A binder for this site on an archaeal DUF4258 domain-containing protein had to accommodate two kinds of chemistry at once. Aliphatic and aromatic side chains on the target's strands and helices lay among lysines, an arginine and neutral polar groups. Covering nonpolar surface is generally favorable, but any polar group buried along with it needs a partner to replace the water it loses.

Target sequence: MIINEVSIRNPIKKKLRFKHGINEEEINEVLLNNKPIFKKSRGLYLSIGFKQKYLTIIFSYDKINKMANIITAYPSSKWQINLYKEMKK

Starting nanobody: QVQLVESGGGLVQPGGSLRLSCVASGFTIILSDMNWFRQAPGKEREFVAGVDVIFDLKYYADSVKGRFTVSRDDAKNTVYLQMNSLKPEDTGVYYCKRTDIITEEVLWGQGTQVTVSS

Here is the predicted structure of the unmutated complex.
């Protein structure tokens, strides 16, 4: 999967910052630069990646514009972190 | 009405087996992480097993690994816990927990009693 751009609507940005202390730059870095792991499920893309902390990021994908439209993000569970580390070996 | 209902608990001898069910109603589990917890008298709830809906991962506490198996049947909106080689230390109330992966909303069931005793 190629992601050229990340889009986060303002209400979602505010929710993520307030609820989880996650800013847009962290999400951008994980999805664009840090080679997260991905799974497509039920019409959504689900990812685990690392930028100072492990993030689970859920997004819809615009195939035409190669754009990830962020739905939510939060710190990854212990089990998701373990999966990420195993897959990066 | 949104709820989780656990069933299948009971009294069993050490070395026996039980199968717990957790039936969801009022929502579908297809975008939910589903977990089993247990609580012995006088202790805090502890994680037992879970299934991550995102990566379809099954994971277990060290104390139950190799003896318990978690599974889900999305068509029946149900999660199962197969418990083999039961020990007295497995005694407690077993709770099903749902976490919605989009909203992060948590729902607990009322629990089912498991007693492992001679």
């Amino acid at each position: 999967m190629i992601i050229n751009e990340v889009s986060i609507r303002n209400p979602i940005k505010k929710k993520l910052r307030f609820k989880h202390g996650i800013n847009e730059e962290e999400i951008n870095e994980v999805l664009l630069n840090n080679k997260p792991i991905f799974k497509k499920s039920r019409g959504l893309y689900l990812s685990i990646g690392f930028k100072q902390k492990y993030l689970t990021i859920i997004f819809s994908y615009d195939k035409i514009n190669k754009m990830a439209n962020i739905i939510t993000a939060y710190p990854s569970s212990k089990w998701q972190i373990n999966l990420y580390k195993e897959m990066k070996k | 009405q949104v709820q989780l209902v656990e069933s299948g608990g009971g009294l069993v001898q050490p070395g026996g087996s039980l199968r717990l069910s957790c039936v969801a109603s009022g929502f579908t589990i297809i975008l939910s992480d589903m977990n089993w917890f247990r609580q012995a008298p006088g202790k805090e709830r502890e994680f037992v097993a879970g299934v991550d809906v995102i990566f379809d991962l099954k994971y277990y506490a060290d104390s139950v690994k190799g003896r318990f198996t978690v599974s889900r049947d999305d068509a029946k909106n149900t999660v199962y816990l197969q418990m083999n080689s039961l020990k007295p230390e497995d005694t407690g109330v077993y709770y099903c927990k749902r976490t919605d992966i989009i909203t992060e909303e948590v729902l607990w069931g009322q629990g089912t009693q498991v007693t492992v005793s001679s």

Residues are numbered sequentially along each chain, without an antibody numbering scheme. All structures and outcomes described here were computed, and none was measured in a laboratory.

In the starting model, the binder's CDR1 lay against target R42. CDR2 met the strand residues K39 and L46 and the helical residues W79, Q80 and L83, while CDR3 reached K19, H20, I58, I71 and Y74. Each variant carried one mutation in the binder and was compared with the running best, initially the starting design.

## Threonine at position 30

I30T, in CDR1, came out ahead in the prediction and became the running best. Isoleucine had rested against target R42 and formed a backbone hydrogen bond with it, whereas threonine kept only the packing. A smaller, more polar residue may suit the neighborhood of an arginine, but the contacts did not explain the gain.

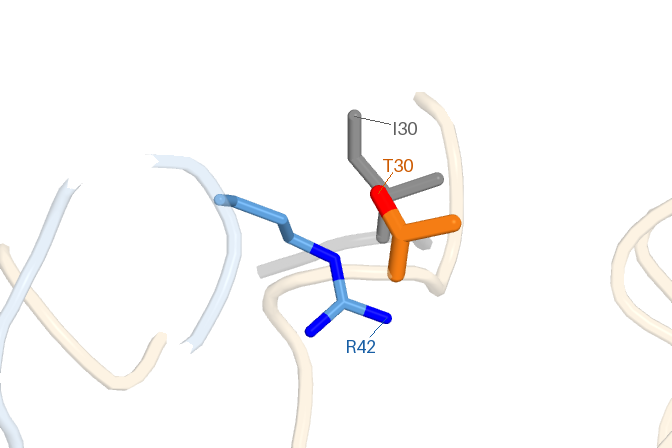
I30T beside target R42, with the old side chain in gray, the new one in orange and the target in blue. Dashes in these pictures mark polar contacts in a single prediction; the text follows the consensus of the predictions, so the two can differ.

## Proline at position 57

L57P, in CDR2, was predicted to weaken binding. Leucine had lain against target L83, but proline found no consistent partner. Although binder F55 gained contact with target M87, the hydrogen bonds from binder D52 to Q80 and from the I54 backbone to K39 disappeared. Proline probably both removed useful nonpolar surface and constrained the loop.

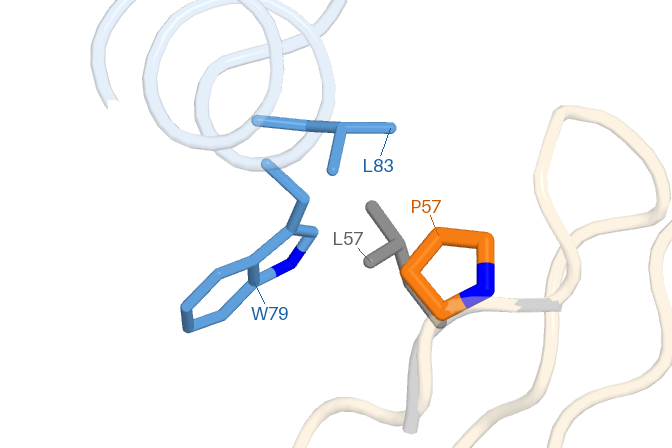
L57P with target W79 and L83.

## Leucine at position 56

The CDR2 mutation D56L was computed to be unfavorable. Aspartate had formed a salt bridge with target K39, which leucine only grazed, and binder D52 lost its hydrogen bond to target Q80. A hydrocarbon side chain cannot balance a lysine's charge, which plausibly accounted for the decline.

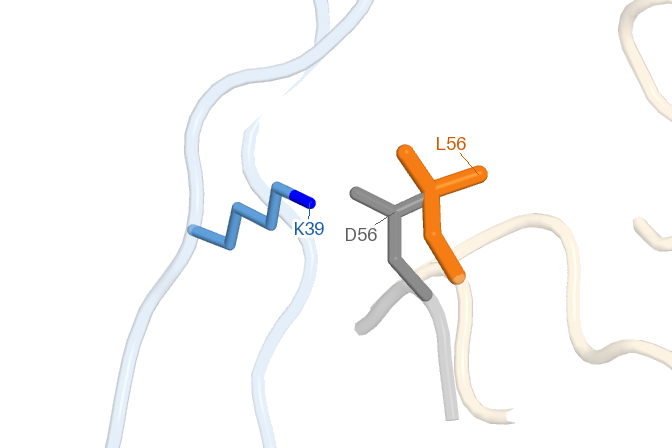
D56L beside target K39.

## Leucine at position 54

With I54L, also in CDR2, the design was expected to be a stronger binder, and it became the running best. Both isomers touched target L46, and leucine lacked the backbone hydrogen bond that isoleucine had made to K39. Branching farther from the backbone may have eased the fit in this pose, though no new contact accounted for the improvement.

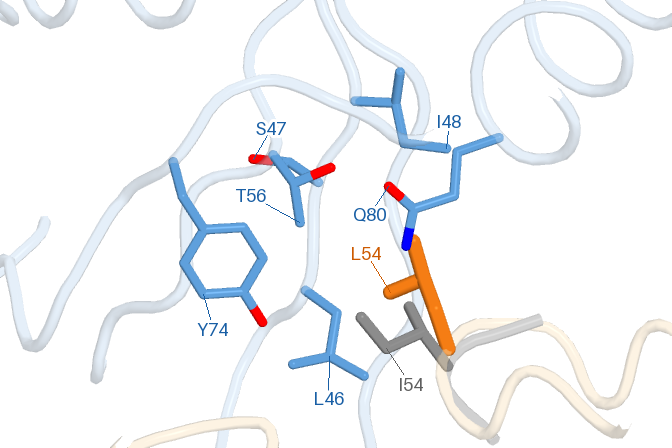
I54L among target L46, S47, I48, T56, Y74 and Q80.

## Asparagine at position 56

D56N came out behind in the prediction. The salt bridge to target K39 gave way to a marginal contact, and framework residue F47 of the binder parted from target W79. Asparagine is close to aspartate in shape but neutral, so this result and D56L together suggested that the negative charge mattered in this pose.

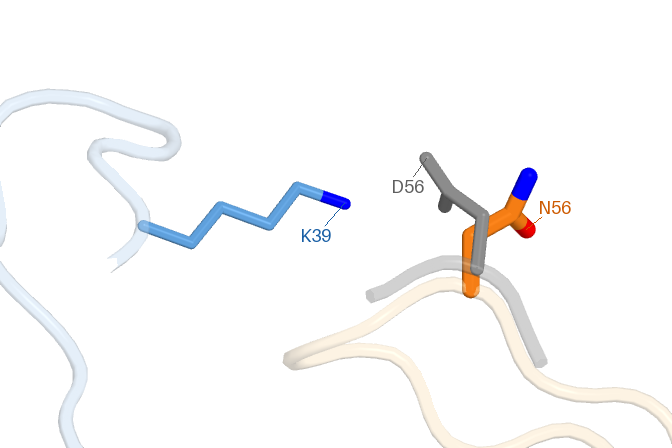
D56N beside target K39.

## Glutamine at position 55

F55Q, in CDR2, was far inferior by the score. The phenyl ring had been nestled against target K39, I48 and L83. With glutamine, the binder could not be placed reliably, so no new contacts could be read. Losing a broad nonpolar side chain probably deprived the loop of an anchor.

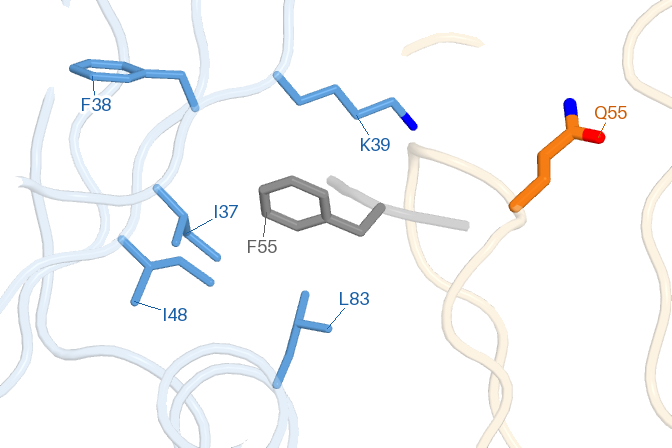
F55Q laid onto the earlier design's pose, with target I37, F38, K39, I48 and L83.

## Methionine at position 52

The CDR2 mutation D52M was predicted to strengthen binding greatly and joined I30T and I54L in the running best. Aspartate had hydrogen-bonded to target Q80, whereas methionine lay against L46 and W79. A flexible, nonpolar side chain presumably covered these hydrophobic residues better than a carboxylate could.

The binder also settled into a different pose. Its L54 left target L46 for S41 and R42, forming a backbone hydrogen bond to S41, and its F55 now lay along the target's strands from K39 to L46. Binder L31 lost contact with target R42, as did F47 with W79. The benefit may therefore have come from the rearrangement as well as from methionine's own contacts.

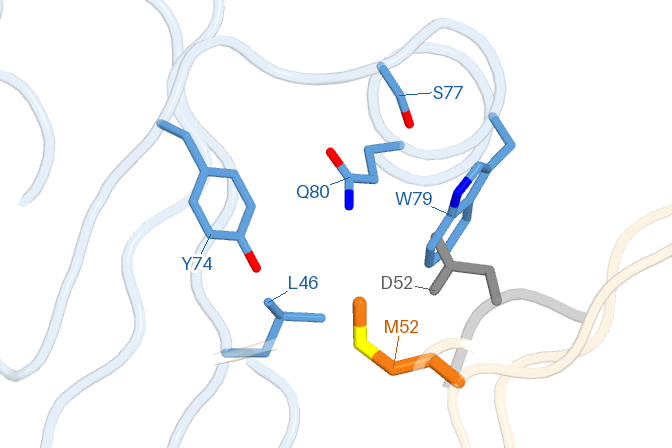
D52M among target L46, Y74, S77, W79 and Q80.

## Lysine at position 59

Y59K, in CDR2, fell far behind in the prediction. Tyrosine had offered target W79 both packing and a hydrogen bond, and lysine retained only the packing. The pose shifted, separating binder M52 from target L46 and binder L54 from S41, although CDR1 regained contact with R42. The rigid phenol seemed to brace the loop against the tryptophan in a way that a flexible cation could not.

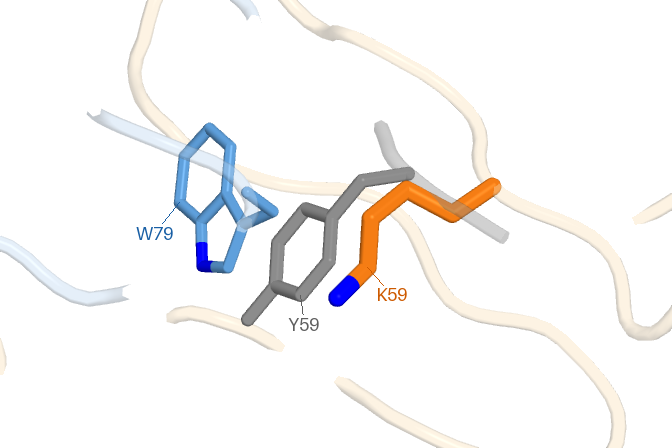
Y59K beside target W79.

## Isoleucine at position 54

The reversion L54I left the predicted binding essentially unchanged, and leucine was retained. Isoleucine preserved the backbone hydrogen bond to target S41 and the contacts with R42 and L44, giving up only the packing against S41. Leucine's earlier advantage thus appeared to depend on the earlier pose.

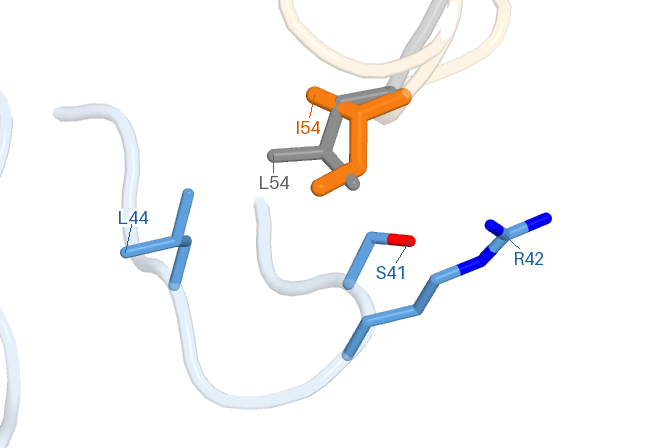
L54I with target S41, R42 and L44.

## Tyrosine at position 55

F55Y was expected to be a weaker binder. Phenylalanine had touched target K39, K40, S41, L44, Y45 and L46. Tyrosine kept K39 but otherwise moved to M87 and hydrogen-bonded to the backbone of F38. As the pose changed, binder M52 left target L46 and binder L54 left S41. The added hydroxyl may have been poorly accommodated at the ring's former site, and its new bond apparently did not repay the losses.

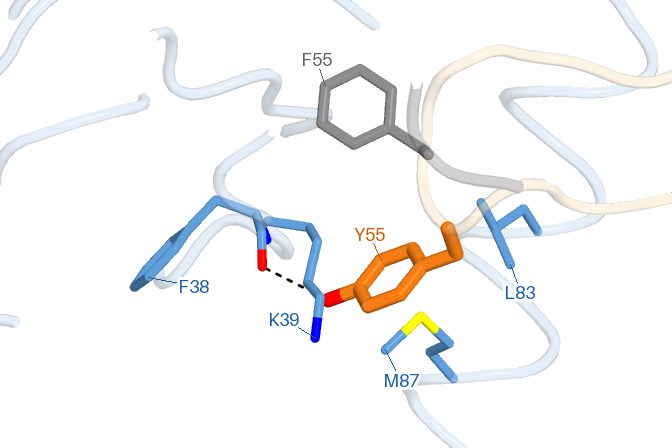
F55Y with target F38, K39, L83 and M87, the old binder laid onto the new pose.

## Isoleucine at position 57

L57I was about level with the running best by the score and was not adopted. Isoleucine lost leucine's contact with target K39 but still covered W79 and L83. The helix appeared to accept either branching pattern in an aliphatic side chain of this size.

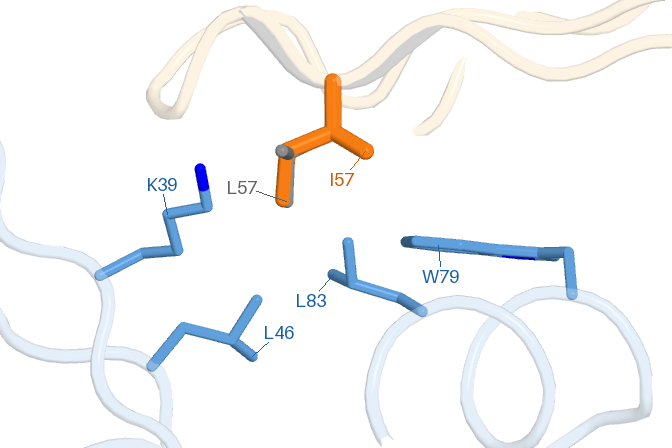
L57I with target K39, L46, W79 and L83.

## Alanine at position 57

L57A was computed to be unfavorable. Alanine reached target L83 but neither K39 nor W79. The binder moved, with its M52 exchanging target L46 for Q80 and L83 and its L54 releasing S41. Together with the proline and isoleucine results, this suggested that position 57 needed enough nonpolar bulk to cover the helix face.

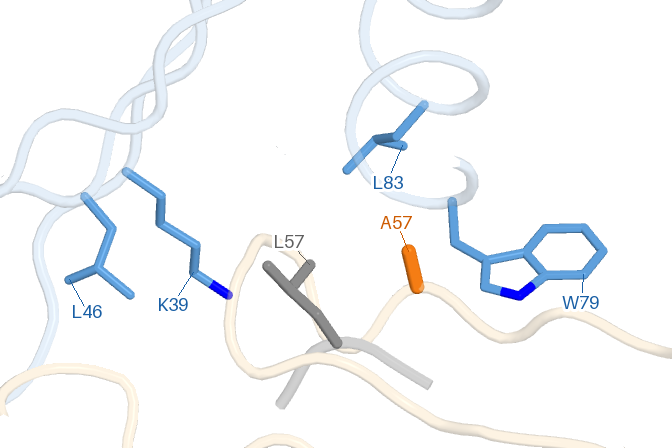
L57A with target K39, L46, W79 and L83.

## Glutamate at position 52

M52E was predicted to weaken binding sharply. Glutamate gave up methionine's contacts with target L46 and W79 and hydrogen-bonded to S77 and Q80 instead. In the altered pose, binder L54 came away from target S41 and R42, while CDR1 returned to R42. Both acidic residues tried here engaged Q80 and fared much worse than methionine, implying that nonpolar coverage mattered more than side-chain length or hydrogen bonding.

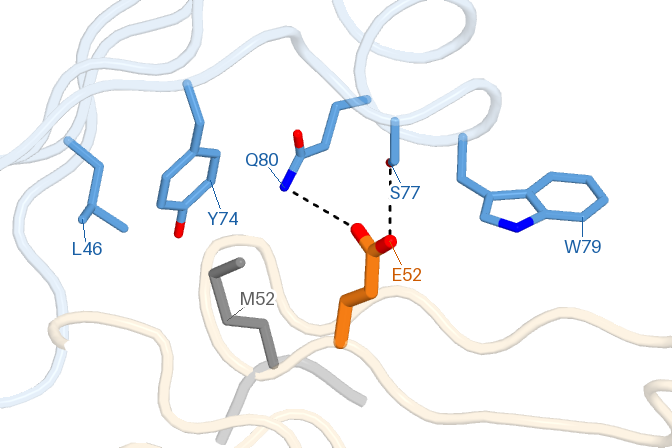
M52E among target L46, Y74, S77, W79 and Q80.

## Valine at position 55

F55V proved far inferior by the score. Valine touched target K39 and L46 but missed K40, S41, L44 and Y45. The losses extended along CDR2, where M52 no longer touched target W79, Y59 lost its hydrogen bond to W79, and L57 left K39. Hydrophobicity alone seemed insufficient without the reach of the phenyl ring.

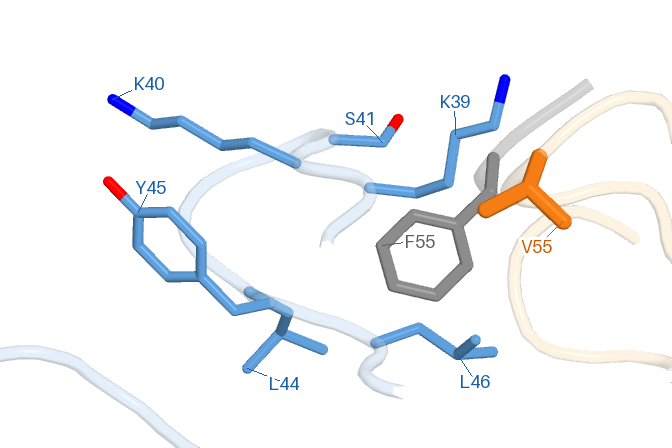
F55V with target K39, K40, S41, L44, Y45 and L46.

## Asparagine at position 31

L31N, in CDR1, made no appreciable difference to the prediction, so leucine stayed. Leucine had only brushed target L44, and asparagine made no persistent contact. In this pose the position apparently lay too far toward the edge of the interface for the exchange to matter.

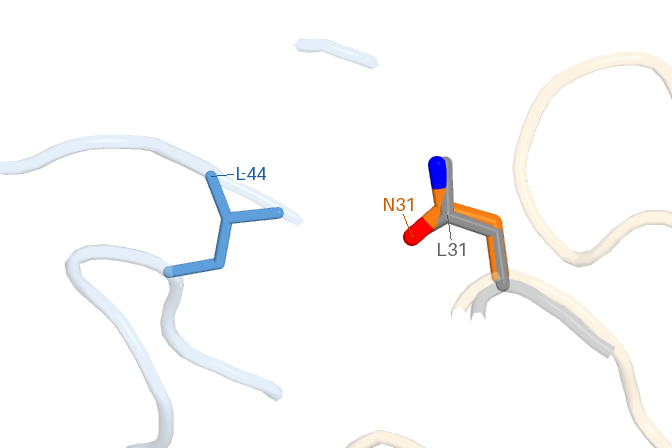
L31N near target L44.

## Aspartate at position 54

L54D was expected to be a much weaker binder. The backbone hydrogen bond to target S41 survived, but the packing against S41, R42 and L44 was lost, and no salt bridge formed with R42. Since isoleucine had been tolerated, the position seemed to require nonpolar bulk despite the neighboring positive charge.

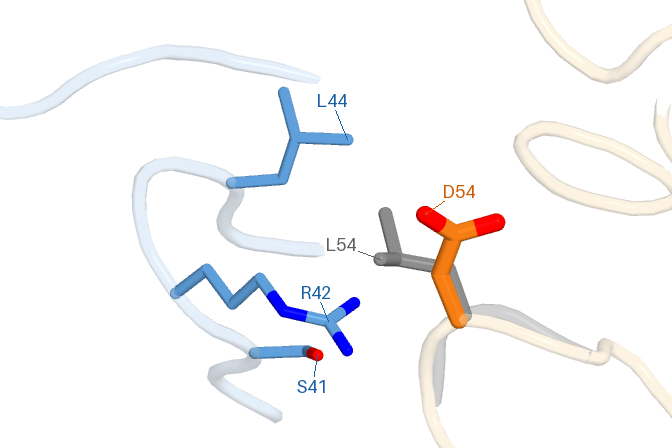
L54D with target S41, R42 and L44.

## Phenylalanine at position 104

E104F, in CDR3, came out behind in the prediction. Glutamate had formed a salt bridge with target K19 and a hydrogen bond with H20 while lying against Y74. Phenylalanine touched H20 and Y74 but could make neither polar bond, and binder I101 lost its backbone hydrogen bond to Y74. The aromatic contact was probably a poor substitute for charge pairing.

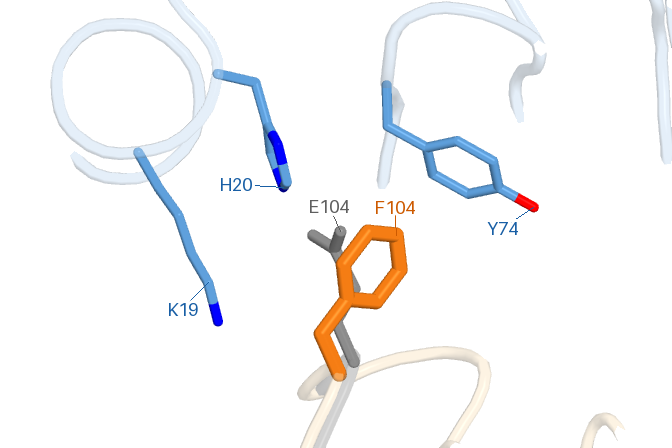
E104F with target K19, H20 and Y74.

## The resulting design

The best design overall was I30T+D52M+I54L. It had a confidently modelled interface and was expected to be a far stronger binder than the starting nanobody.

Final sequence: QVQLVESGGGLVQPGGSLRLSCVASGFTITLSDMNWFRQAPGKEREFVAGVMVLFDLKYYADSVKGRFTVSRDDAKNTVYLQMNSLKPEDTGVYYCKRTDIITEEVLWGQGTQVTVSS

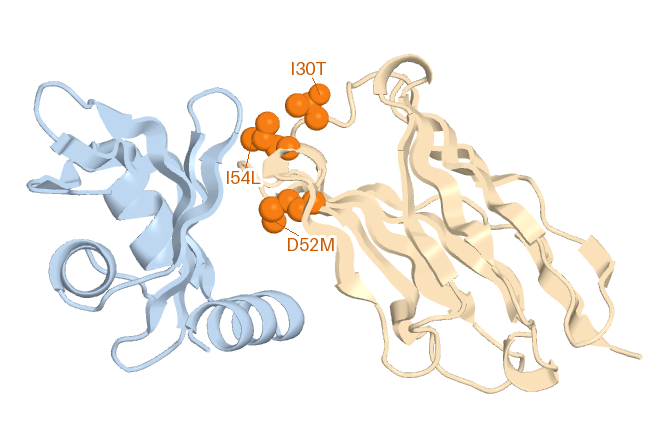
The whole final complex, with the target in pale blue, the binder in pale orange and the side chains that differ from the start as orange spheres.

The predictions favored a largely nonpolar CDR2 spanning the target's strands and the helix bearing W79 and L83. Methionine at binder position 52 joined target L46 and W79, phenylalanine at 55 lay along the strands, and tyrosine at 59 both covered and hydrogen-bonded to W79. Either leucine or isoleucine served at 54, beside target R42 and L44, and at 57, against the helix. Aspartate was preferred at 56, although it was tested only before the pose changed.

In CDR3, the predictions favored glutamate at 104, paired with target K19 and H20. Binder I101, I102 and T103 supplied backbone hydrogen bonds, and the isoleucines added nonpolar contacts, but these positions were never varied. CDR1 contributed little direct contact in the final pose.

The changes to avoid, according to the predictions, were acidic residues at 52 or 54, a smaller or more polar replacement for F55, alanine or proline at 57, lysine at 59 and phenylalanine at 104. Across this site, nonpolar coverage was favored at the core of the CDR2 contact, and negative charge was favored where it met a target lysine directly.